Side-chain swaps in a nanobody modelled against DrrA

The target is the daunorubicin/doxorubicin resistance ATP-binding protein DrrA from Thermodesulfobacteriota, possibly a single domain of it.

Target sequence: MDYVIEAENLRKTFGAFTAVDGITFRARRGECFGILGPNGAGKTSTIRMIYGFSPLSGGTLRVLGEDVTRRRSLRRVKYRIGVCQQDNNLDPELSVLQNLEVYASYFDIAAPKAAGRALELLRFIALENRRDTAVPELSGGLMRRLVLARALINEPDLLILDEPTTGLDPQ

Starting nanobody, numbered sequentially along its chain: DVQLVESGGGLVQPGGSLRLSCAASESIFGDRSMAWYRQGPGEQRELVAVIFGGGLTLYADSVKGRFTISRDNAKNMVYLLMSNLRPEDTAVYYCNRGSRDPWGQGTQVTVSS

This is the structural model for those sequences.
Amino acid sequence: MDYVIEAENLRKTFGAFTAVDGITFRARRGECFGILGPNGAGKTSTIRMIYGFSPLSGGTLRVLGEDVTRRRSLRRVKYRIGVCQQDNNLDPELSVLQNLEVYASYFDIAAPKAAGRALELLRFIALENRRDTAVPELSGGLMRRLVLARALINEPDLLILDEPTTGLDPQ
Amino acid sequence: DVQLVESGGGLVQPGGSLRLSCAASESIFGDRSMAWYRQGPGEQRELVAVIFGGGLTLYADSVKGRFTISRDNAKNMVYLLMSNLRPEDTAVYYCNRGSRDPWGQGTQVTVSS
């Protein structure tokens, strides 16, 4: 049974502040996975190290069998992961559809294929009728759906959700 | 190239259930995501459900709560359990590792009153 994420003594510091203090964990294929660490900075910092947005300050990290401290390995892994961060980071100058199409270009997806994939995902999340809507006009829930669709543009093998239970029907 | 074979389709009345199966010719399901797609008459092929290497599942809003995707890596199988079927679920269903693999023949699901 192979592990999809393997962290040992994983550390992240920002000056004197320690966001992740030597955590060790592994996630297997087919297991439910939760990011271990303190709420806020530690959890977010761990997620960002997993997809290569933030360098490790110490320890080791392998994702999908690749050592993410190596630049070539990190690029290979990025093509196979999708991430829904807590912060949406959508481009407010772009429409719903344009946000997906532009993001697809970061994965070297040709424009016709990117357009088709983006529309497929908008149908999947029931947002196709809003394709030309400016992002600031969306509700928070619809923005979360768009972030999910964006995370799927590269057809990832591993999806990482920061707070996947957010938006449960409260009443 | 891995061959994927869909099965388990058929004719069912509204409200009925079916379990679709997707068999692979080789052990390919480990850390890969797998998905079910469907294509209704005159329509584009659409994504229905995804299961990721980490075990997370996602569903199209139209099938959420009614369909369940699952996998058995030891048997090289992916399943789609469909319950409370509706006429609009009528389609040819396909499994795939995203859009990059050759499409199989699919399995026909017909929901008719």
């Amino acid at each position: 049974m192979d592990y999809v994420i393997e962290a040992e003594n994983l550390r992240k510091t920002f000056g004197a502040f320690t966001a992740v203090d030597g955590i060790t964990f592994r996630a297997r294929r087919g297991e439910c996975f939760g990011i271990l660490g303190p709420n806020g900075a530690g959890k977010t910092s761990t997620i960002r190290m997993i997809y290569g947005f933030s360098p490790l300050s110490g320890g080791t990290l392998r994702v999908l069998g690749e050592d993410v401290t190596r630049r070539r390995s990190l690029r290979r892994v990025k093509y196979r992961i999708g991430v829904c961060q807590q912060d949406n980071n959508l481009d407010p100058e772009l429409s719903v559809l344009q946000n997906l199409e532009v993001y697809a270009s970061y994965f070297d997806i040709a424009a016709p294929k990117a357009a088709g994939r983006a529309l497929e995902l908008l149908r999947f999340i029931a947002l196709e009728n809003r394709r030309d809507t400016a992002v600031p006009e969306l509700s928070g829930g619809l923005m979360r759906r768009l972030v999910l669709a964006r995370a799927l543009i590269n057809e990832p093998d591993l999806l990482i959700l920061d707070e996947p239970t957010t938006g449960l029907d409260p009443q | 190239d891995v061959q994927l074979v869909e099965s388990g389709g058929g004719l069912v009345q509204p409200g009925g259930s079916l379990r679709l199966s997707c068999a692979a010719s080789e052990s390919i399901f480990g850390d890969r995501s797998m998905a079910w797609y469907r294509q209704g008459p005159g329509e584009q092929r659409e994504l229905v459900a995804v299961i990721f290497g980490g075990g997370l599942t996602l569903y199209a809003d139209s099938v959420k709560g009614r369909f369940t995707i699952s996998r058995d890596n030891a048997k090289n199988m992916v399943y789609l359990l469909m319950s409370n079927l509706r006429p609009e679920d009528t389609a040819v269903y396909y499994c795939n590792r995203g859009s990059r693999d050759p499409w199989g023949q699919g399995t026909q699901v017909t929901v008719s009153s």

All structures and binding outcomes here are computational estimates, and none has been measured.

The starting nanobody serves as the template, and the first variant swaps its glycine 30 to tyrosine in CDR1, where the glycine only grazes the target's Arg29. Predicted binding is about the same. Tyr30 hydrogen-bonds to Arg29 through its backbone, but the binder's Asp31 loses its salt bridge to that arginine, so the effects may cancel.

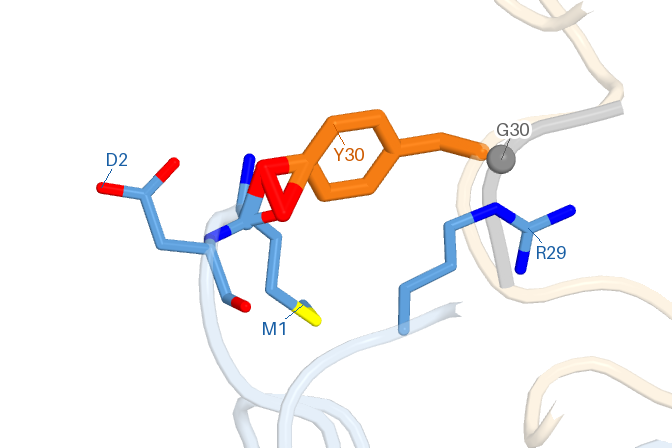
Glycine 30 to tyrosine near the target's Asp2 and Arg29, with the old side chain in gray, the new one in orange and target residues in blue. These views use one predicted model apiece and draw its polar contacts as dashes; the description keeps to bonds found in a majority of the models.

Arginine 32 to glutamate in CDR1 is paired with glycine 98 to alanine in CDR3. Arg32 forms a salt bridge with the target's Asp157 while lying near the like-charged Arg80, and Gly98 brushes the target's Glu155. The predicted effect is strongly negative, with no reliable placement of the nanobody. Putting an acid beside Asp157 is a plausible cause, although the swaps are not separated.

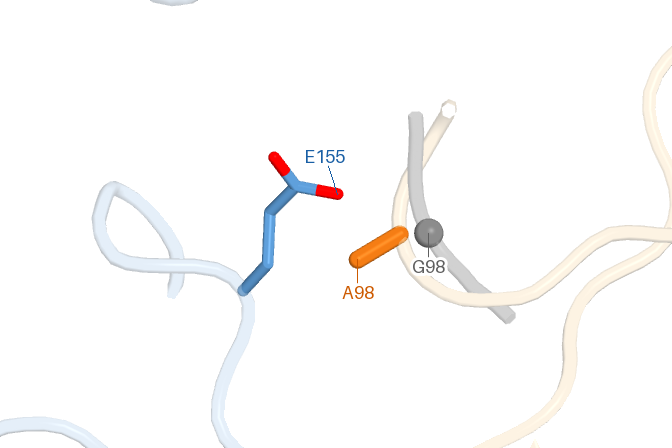
Glycine 98 to alanine beside the target's Glu155, laid onto the template's pose.

In CDR2, one variant takes phenylalanine 52 to tyrosine and leucine 58 to phenylalanine. Phe52 rests against the target's Leu152 and Pro156 through Leu159, and Leu58 against its Phe124, Leu148, Leu152 and Leu159. The variant is predicted to bind far more weakly. Neither new residue touches Leu152, though Phe58 reaches the target's Leu168, and the binder's Gly53 loses its backbone hydrogen bond to Asp157. The added bulk may fit this hydrophobic patch poorly.

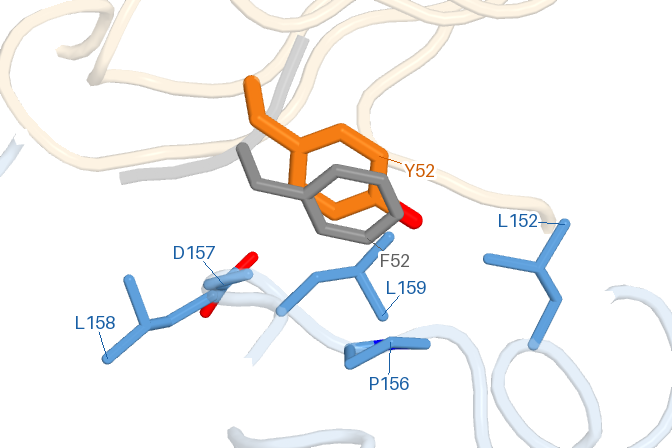
Phenylalanine 52 to tyrosine among the target's Leu152, Pro156, Asp157, Leu158 and Leu159.

Serine 33 to glycine in CDR1 comes with tyrosine 59 to tryptophan in CDR2. Ser33 hydrogen-bonds to the target's Pro156 backbone and Asp157, whereas Tyr59 only skims the target's Phe124. Together the swaps are predicted to impair binding severely. Gly33 retains just the backbone bond to Asp157, the nanobody shifts, and the salt bridges from its Arg32 and Asp61 to the target's Asp157 and Arg145 disappear. Trp59 stays peripheral, making the missing serine hydroxyl the likelier cause.

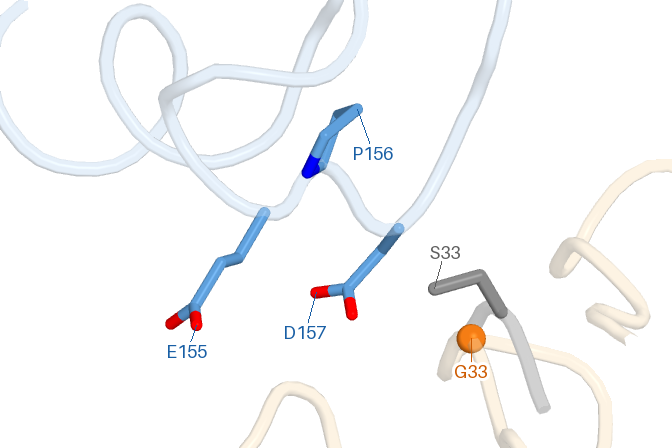
Serine 33 to glycine beside the target's Glu155, Pro156 and Asp157.

Another variant combines leucine 58 to threonine with arginine 100 to glycine. Leu58 sits in the hydrophobic patch by the target's Phe124, while Arg100 in CDR3 has marginal contact with the target's Glu155. Predicted binding is much weaker, and no trustworthy complex emerges. A short, polar threonine probably covers the patch badly, but losing a positive charge near Glu155 could also contribute.

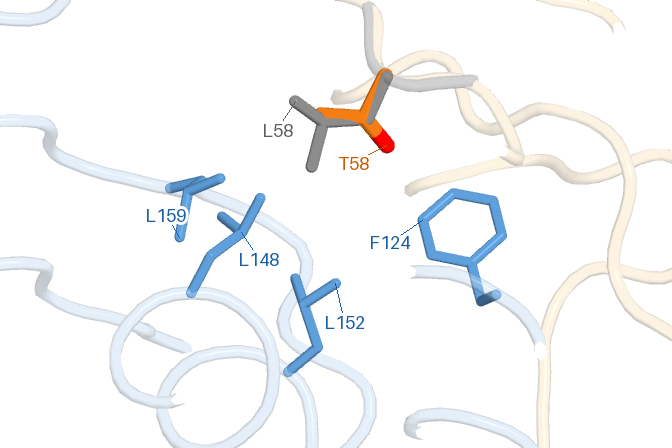
Leucine 58 to threonine by the target's Phe124, Leu148, Leu152 and Leu159, laid onto the template's pose.

Phenylalanine 52 to tryptophan and glycine 54 to isoleucine both enlarge CDR2. Phe52 lies against the target's Leu152 and Pro156 through Leu159, and Gly54 is close to its Gly30, Glu31, Asp157 and Leu158. The predicted effect is heavily negative, leaving the binding arrangement uncertain. Either larger side chain could crowd the loop away from the target.

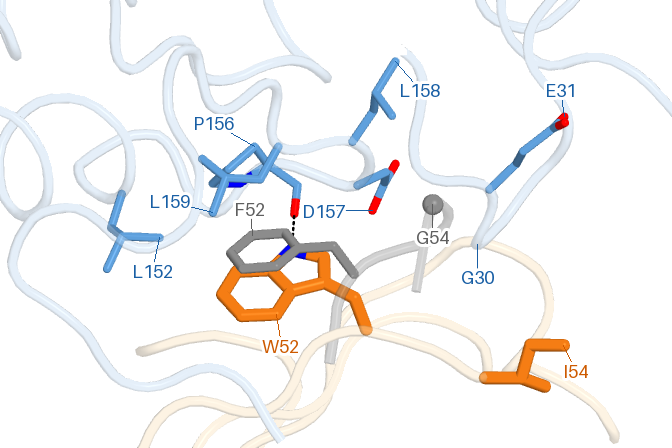
Phenylalanine 52 to tryptophan and glycine 54 to isoleucine near the target's Gly30, Glu31, Leu152 and Pro156 through Leu159.

Phenylalanine 52 to isoleucine, made alone, replaces the same ring with a branched aliphatic group. Predicted binding hardly changes. Ile52 touches only the target's Asp157 and Leu158, and the binder's Asp31 and Asp61 lose their salt bridges. The contacts do not explain this tolerance, but an aromatic ring appears dispensable here.

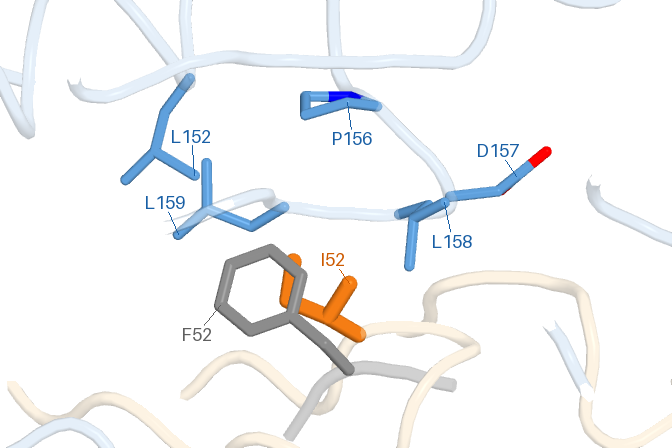
Phenylalanine 52 to isoleucine among the target's Leu152, Pro156, Asp157, Leu158 and Leu159.

Glycine 30 to isoleucine is combined with leucine 56 to lysine. Gly30 is at the fringe by the target's Arg29, and Leu56 in CDR2 leans on the target's Leu159 and Leu161. The predicted effect is neutral. Ile30 remains marginal, Lys56 keeps the Leu161 contact, and the binder's Asp31 gains a backbone hydrogen bond to the target's Arg80. Lysine's long hydrocarbon stem may partly substitute for leucine.

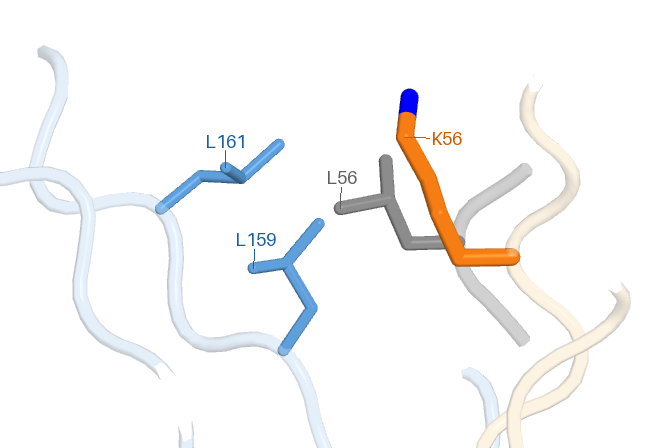
Leucine 56 to lysine beside the target's Leu159 and Leu161.

Aspartate 31 to glycine and serine 33 to alanine trim CDR1, where Asp31 pairs with the target's Arg29 and Ser33 bonds to its Pro156 and Asp157. This variant is predicted to bind much more weakly and cannot be positioned with confidence. Both polar groups are gone, so either loss could be responsible.

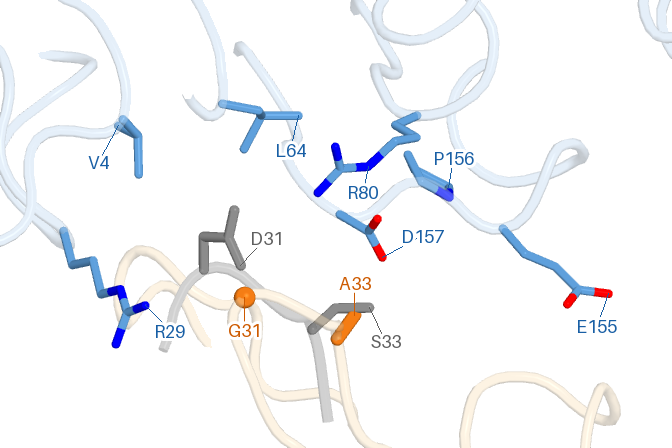
Aspartate 31 to glycine and serine 33 to alanine near the target's Arg29, Arg80, Pro156 and Asp157.

Serine 99 to arginine alters a CDR3 residue that hydrogen-bonds to the target's Glu155 through both backbone and side chain. Binding is predicted to stay level. Arg99 trades those bonds for a salt bridge with the target's Glu120, and nearby positive charge from the target's Arg117 may limit the benefit.

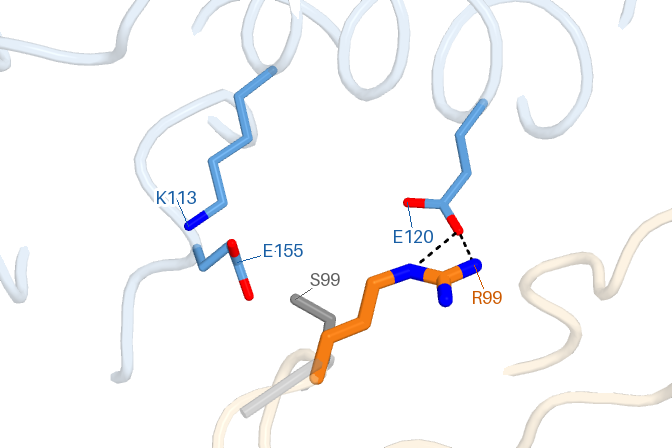
Serine 99 to arginine near the target's Lys113, Glu120 and Glu155.

Aspartate 31 to glycine now accompanies leucine 56 to glutamine. The template, still the starting sequence, uses Asp31 to pair with the target's Arg29 and Leu56 to cover its Leu159 and Leu161. No appreciable change in binding is predicted. Gly31 loses the salt bridge, but Gln56 hydrogen-bonds to the Leu159 backbone and the binder's Arg100 pairs with the target's Glu155, perhaps compensating. Tolerance of Gly31 here points toward Ala33 as the earlier problem.

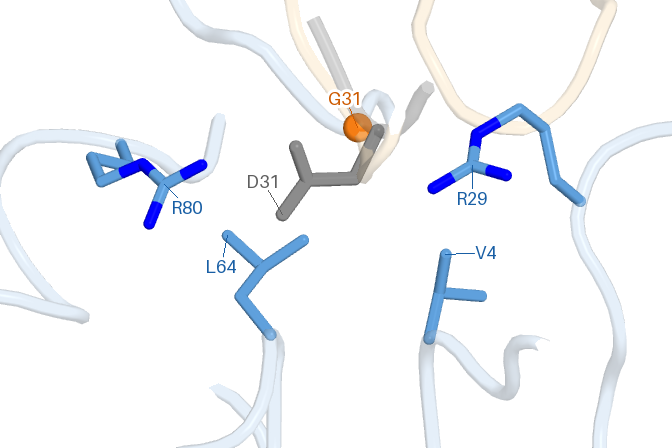
Aspartate 31 to glycine near the target's Val4, Arg29, Leu64 and Arg80.

Aspartate 31 to asparagine is also tried with leucine 56 to glutamine, replacing the same partners of the target's Arg29, Leu159 and Leu161. The pair is predicted to improve binding, and this variant becomes the template. Asn31 hydrogen-bonds to Arg29 and touches the target's Leu64, while Gln56 lies against Leu159 and bonds to its backbone. Asparagine outperforms glycine alongside Gln56, possibly because a neutral amide suits a site that is both polar and hydrophobic. Whether either swap helps alone is untested.

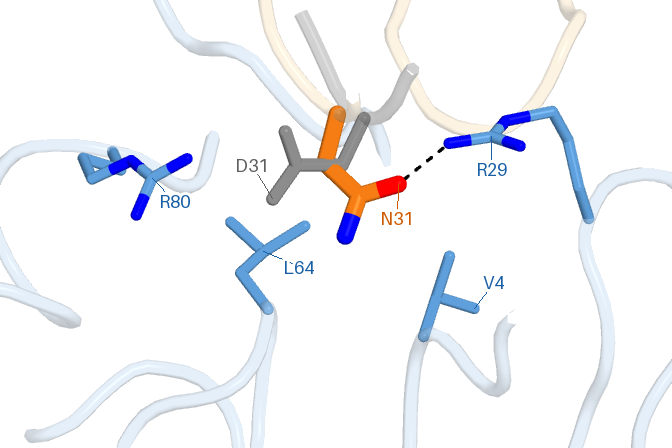
Aspartate 31 to asparagine near the target's Val4, Arg29, Leu64 and Arg80.

Glycine 53 to leucine adds a side chain in CDR2, where the template's glycine makes backbone hydrogen bonds with the target's Arg29 and Asp157. The variant is predicted to bind more tightly and takes over as the template. Leu53 nestles against the target's Val4, Arg29 and Asp157, and its backbone bonds to those of the target's Gly30 and Asp157. Filling this space apparently outweighs losses elsewhere, including the binder's Asn31 contact with Leu64 and a salt bridge from its Arg100 to Asp157.

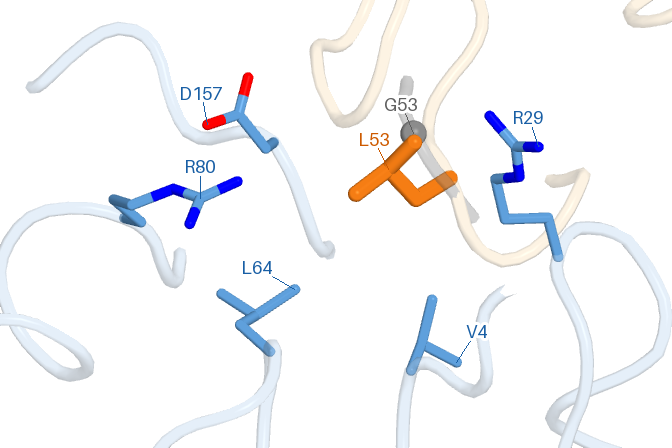
Glycine 53 to leucine near the target's Val4, Arg29 and Asp157.

Arginine 32 to lysine is paired with tyrosine 59 to tryptophan. Arg32 forms its salt bridge with the target's Asp157, and Tyr59 lightly contacts the target's Phe124. Predicted binding is essentially unchanged, so neither swap is kept. Lys32 preserves the salt bridge, suggesting that the charge matters more than which residue carries it. Trp59 remains peripheral, and its tolerance supports suspicion of Gly33 in their earlier pairing.

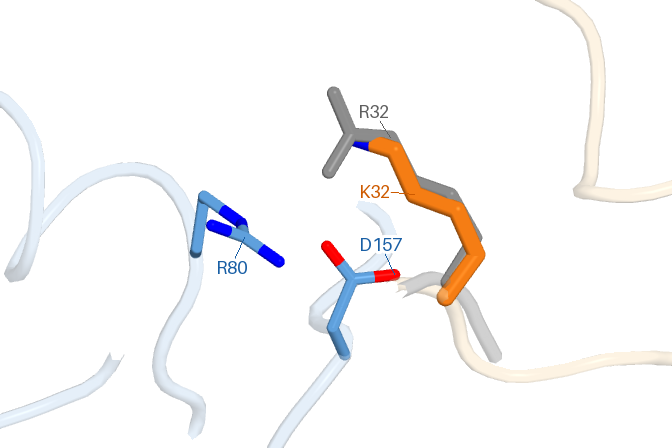
Arginine 32 to lysine beside the target's Arg80 and Asp157.

Phenylalanine 52 to alanine removes the ring that meets the target's Leu152, Pro156, Asp157 and Leu159. The predicted effect is negative. Ala52 reaches only Leu159, and added contact between the binder's Gln56 and that leucine does not make up the difference. Since isoleucine is tolerated on the earlier template, the position probably needs more hydrophobic volume than a methyl group supplies.

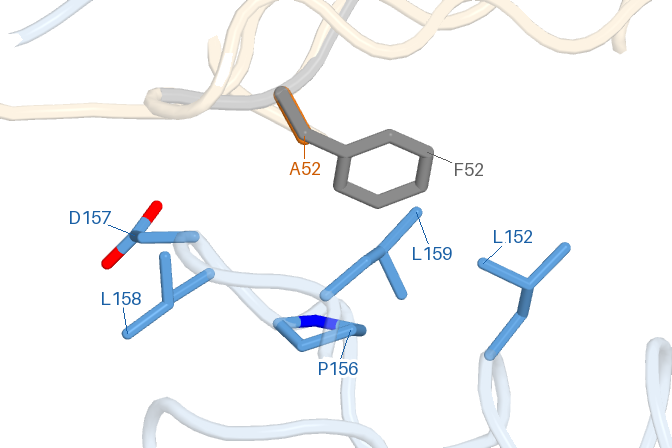
Phenylalanine 52 to alanine among the target's Leu152, Pro156, Asp157, Leu158 and Leu159.

Serine 33 to glutamate is combined with glycine 54 to valine. Ser33 hydrogen-bonds to the target's Pro156 and Asp157, and Gly54 skirts its Gly30 through Cys32 and Leu158. These swaps are predicted to impair binding greatly. Glu33 loses the serine's side-chain bonds and sits between the target's acidic Glu155 and Asp157. Val54 contacts the target's Val4 and Leu158, while the binder's Leu58 parts from the target's Leu148 and its Asp61 loses a backbone bond to Phe124. Charge repulsion, crowding or both may be at work.

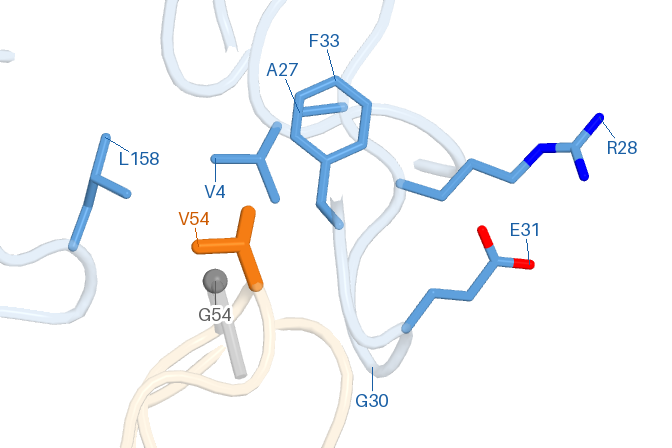
Glycine 54 to valine near the target's Val4, Gly30, Glu31, Phe33 and Leu158.

The best design carries Asn31, Leu53 and Gln56. It is predicted to bind far more tightly than the starting nanobody, with a confidently modelled interface.

Final sequence: DVQLVESGGGLVQPGGSLRLSCAASESIFGNRSMAWYRQGPGEQRELVAVIFLGGQTLYADSVKGRFTISRDNAKNMVYLLMSNLRPEDTAVYYCNRGSRDPWGQGTQVTVSS

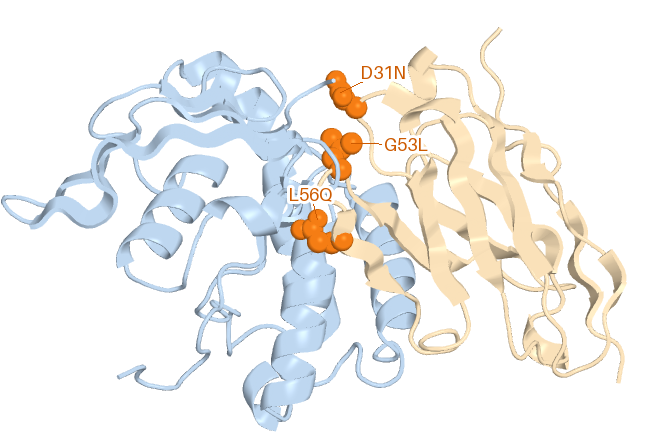
The final complex, with the target in pale blue, the binder in pale orange and side chains that differ from the start as orange spheres.

The predictions favor a binder that holds the target's Asp157 region with polar contacts while covering the adjacent hydrophobic patch. Around Asp157, they favor arginine or lysine at binder position 32, serine at 33 and leucine at 53, which also reaches the target's Val4. On the patch formed by the target's Phe124, Leu148, Leu152 and Leu159, they favor leucine at 58 and a substantial hydrophobic residue at 52, either phenylalanine or isoleucine. Asparagine 31 and glutamine 56 are favored as a pair, while positions 30, 59 and 99 appear more permissive.

The predictions disfavor alanine at 52. Other cautions rest on paired swaps and are less certain: avoid acids near Asp157, loss of the Ser33 hydroxyl, rings larger than phenylalanine at 52, threonine or phenylalanine at 58, and branched side chains in place of Gly54.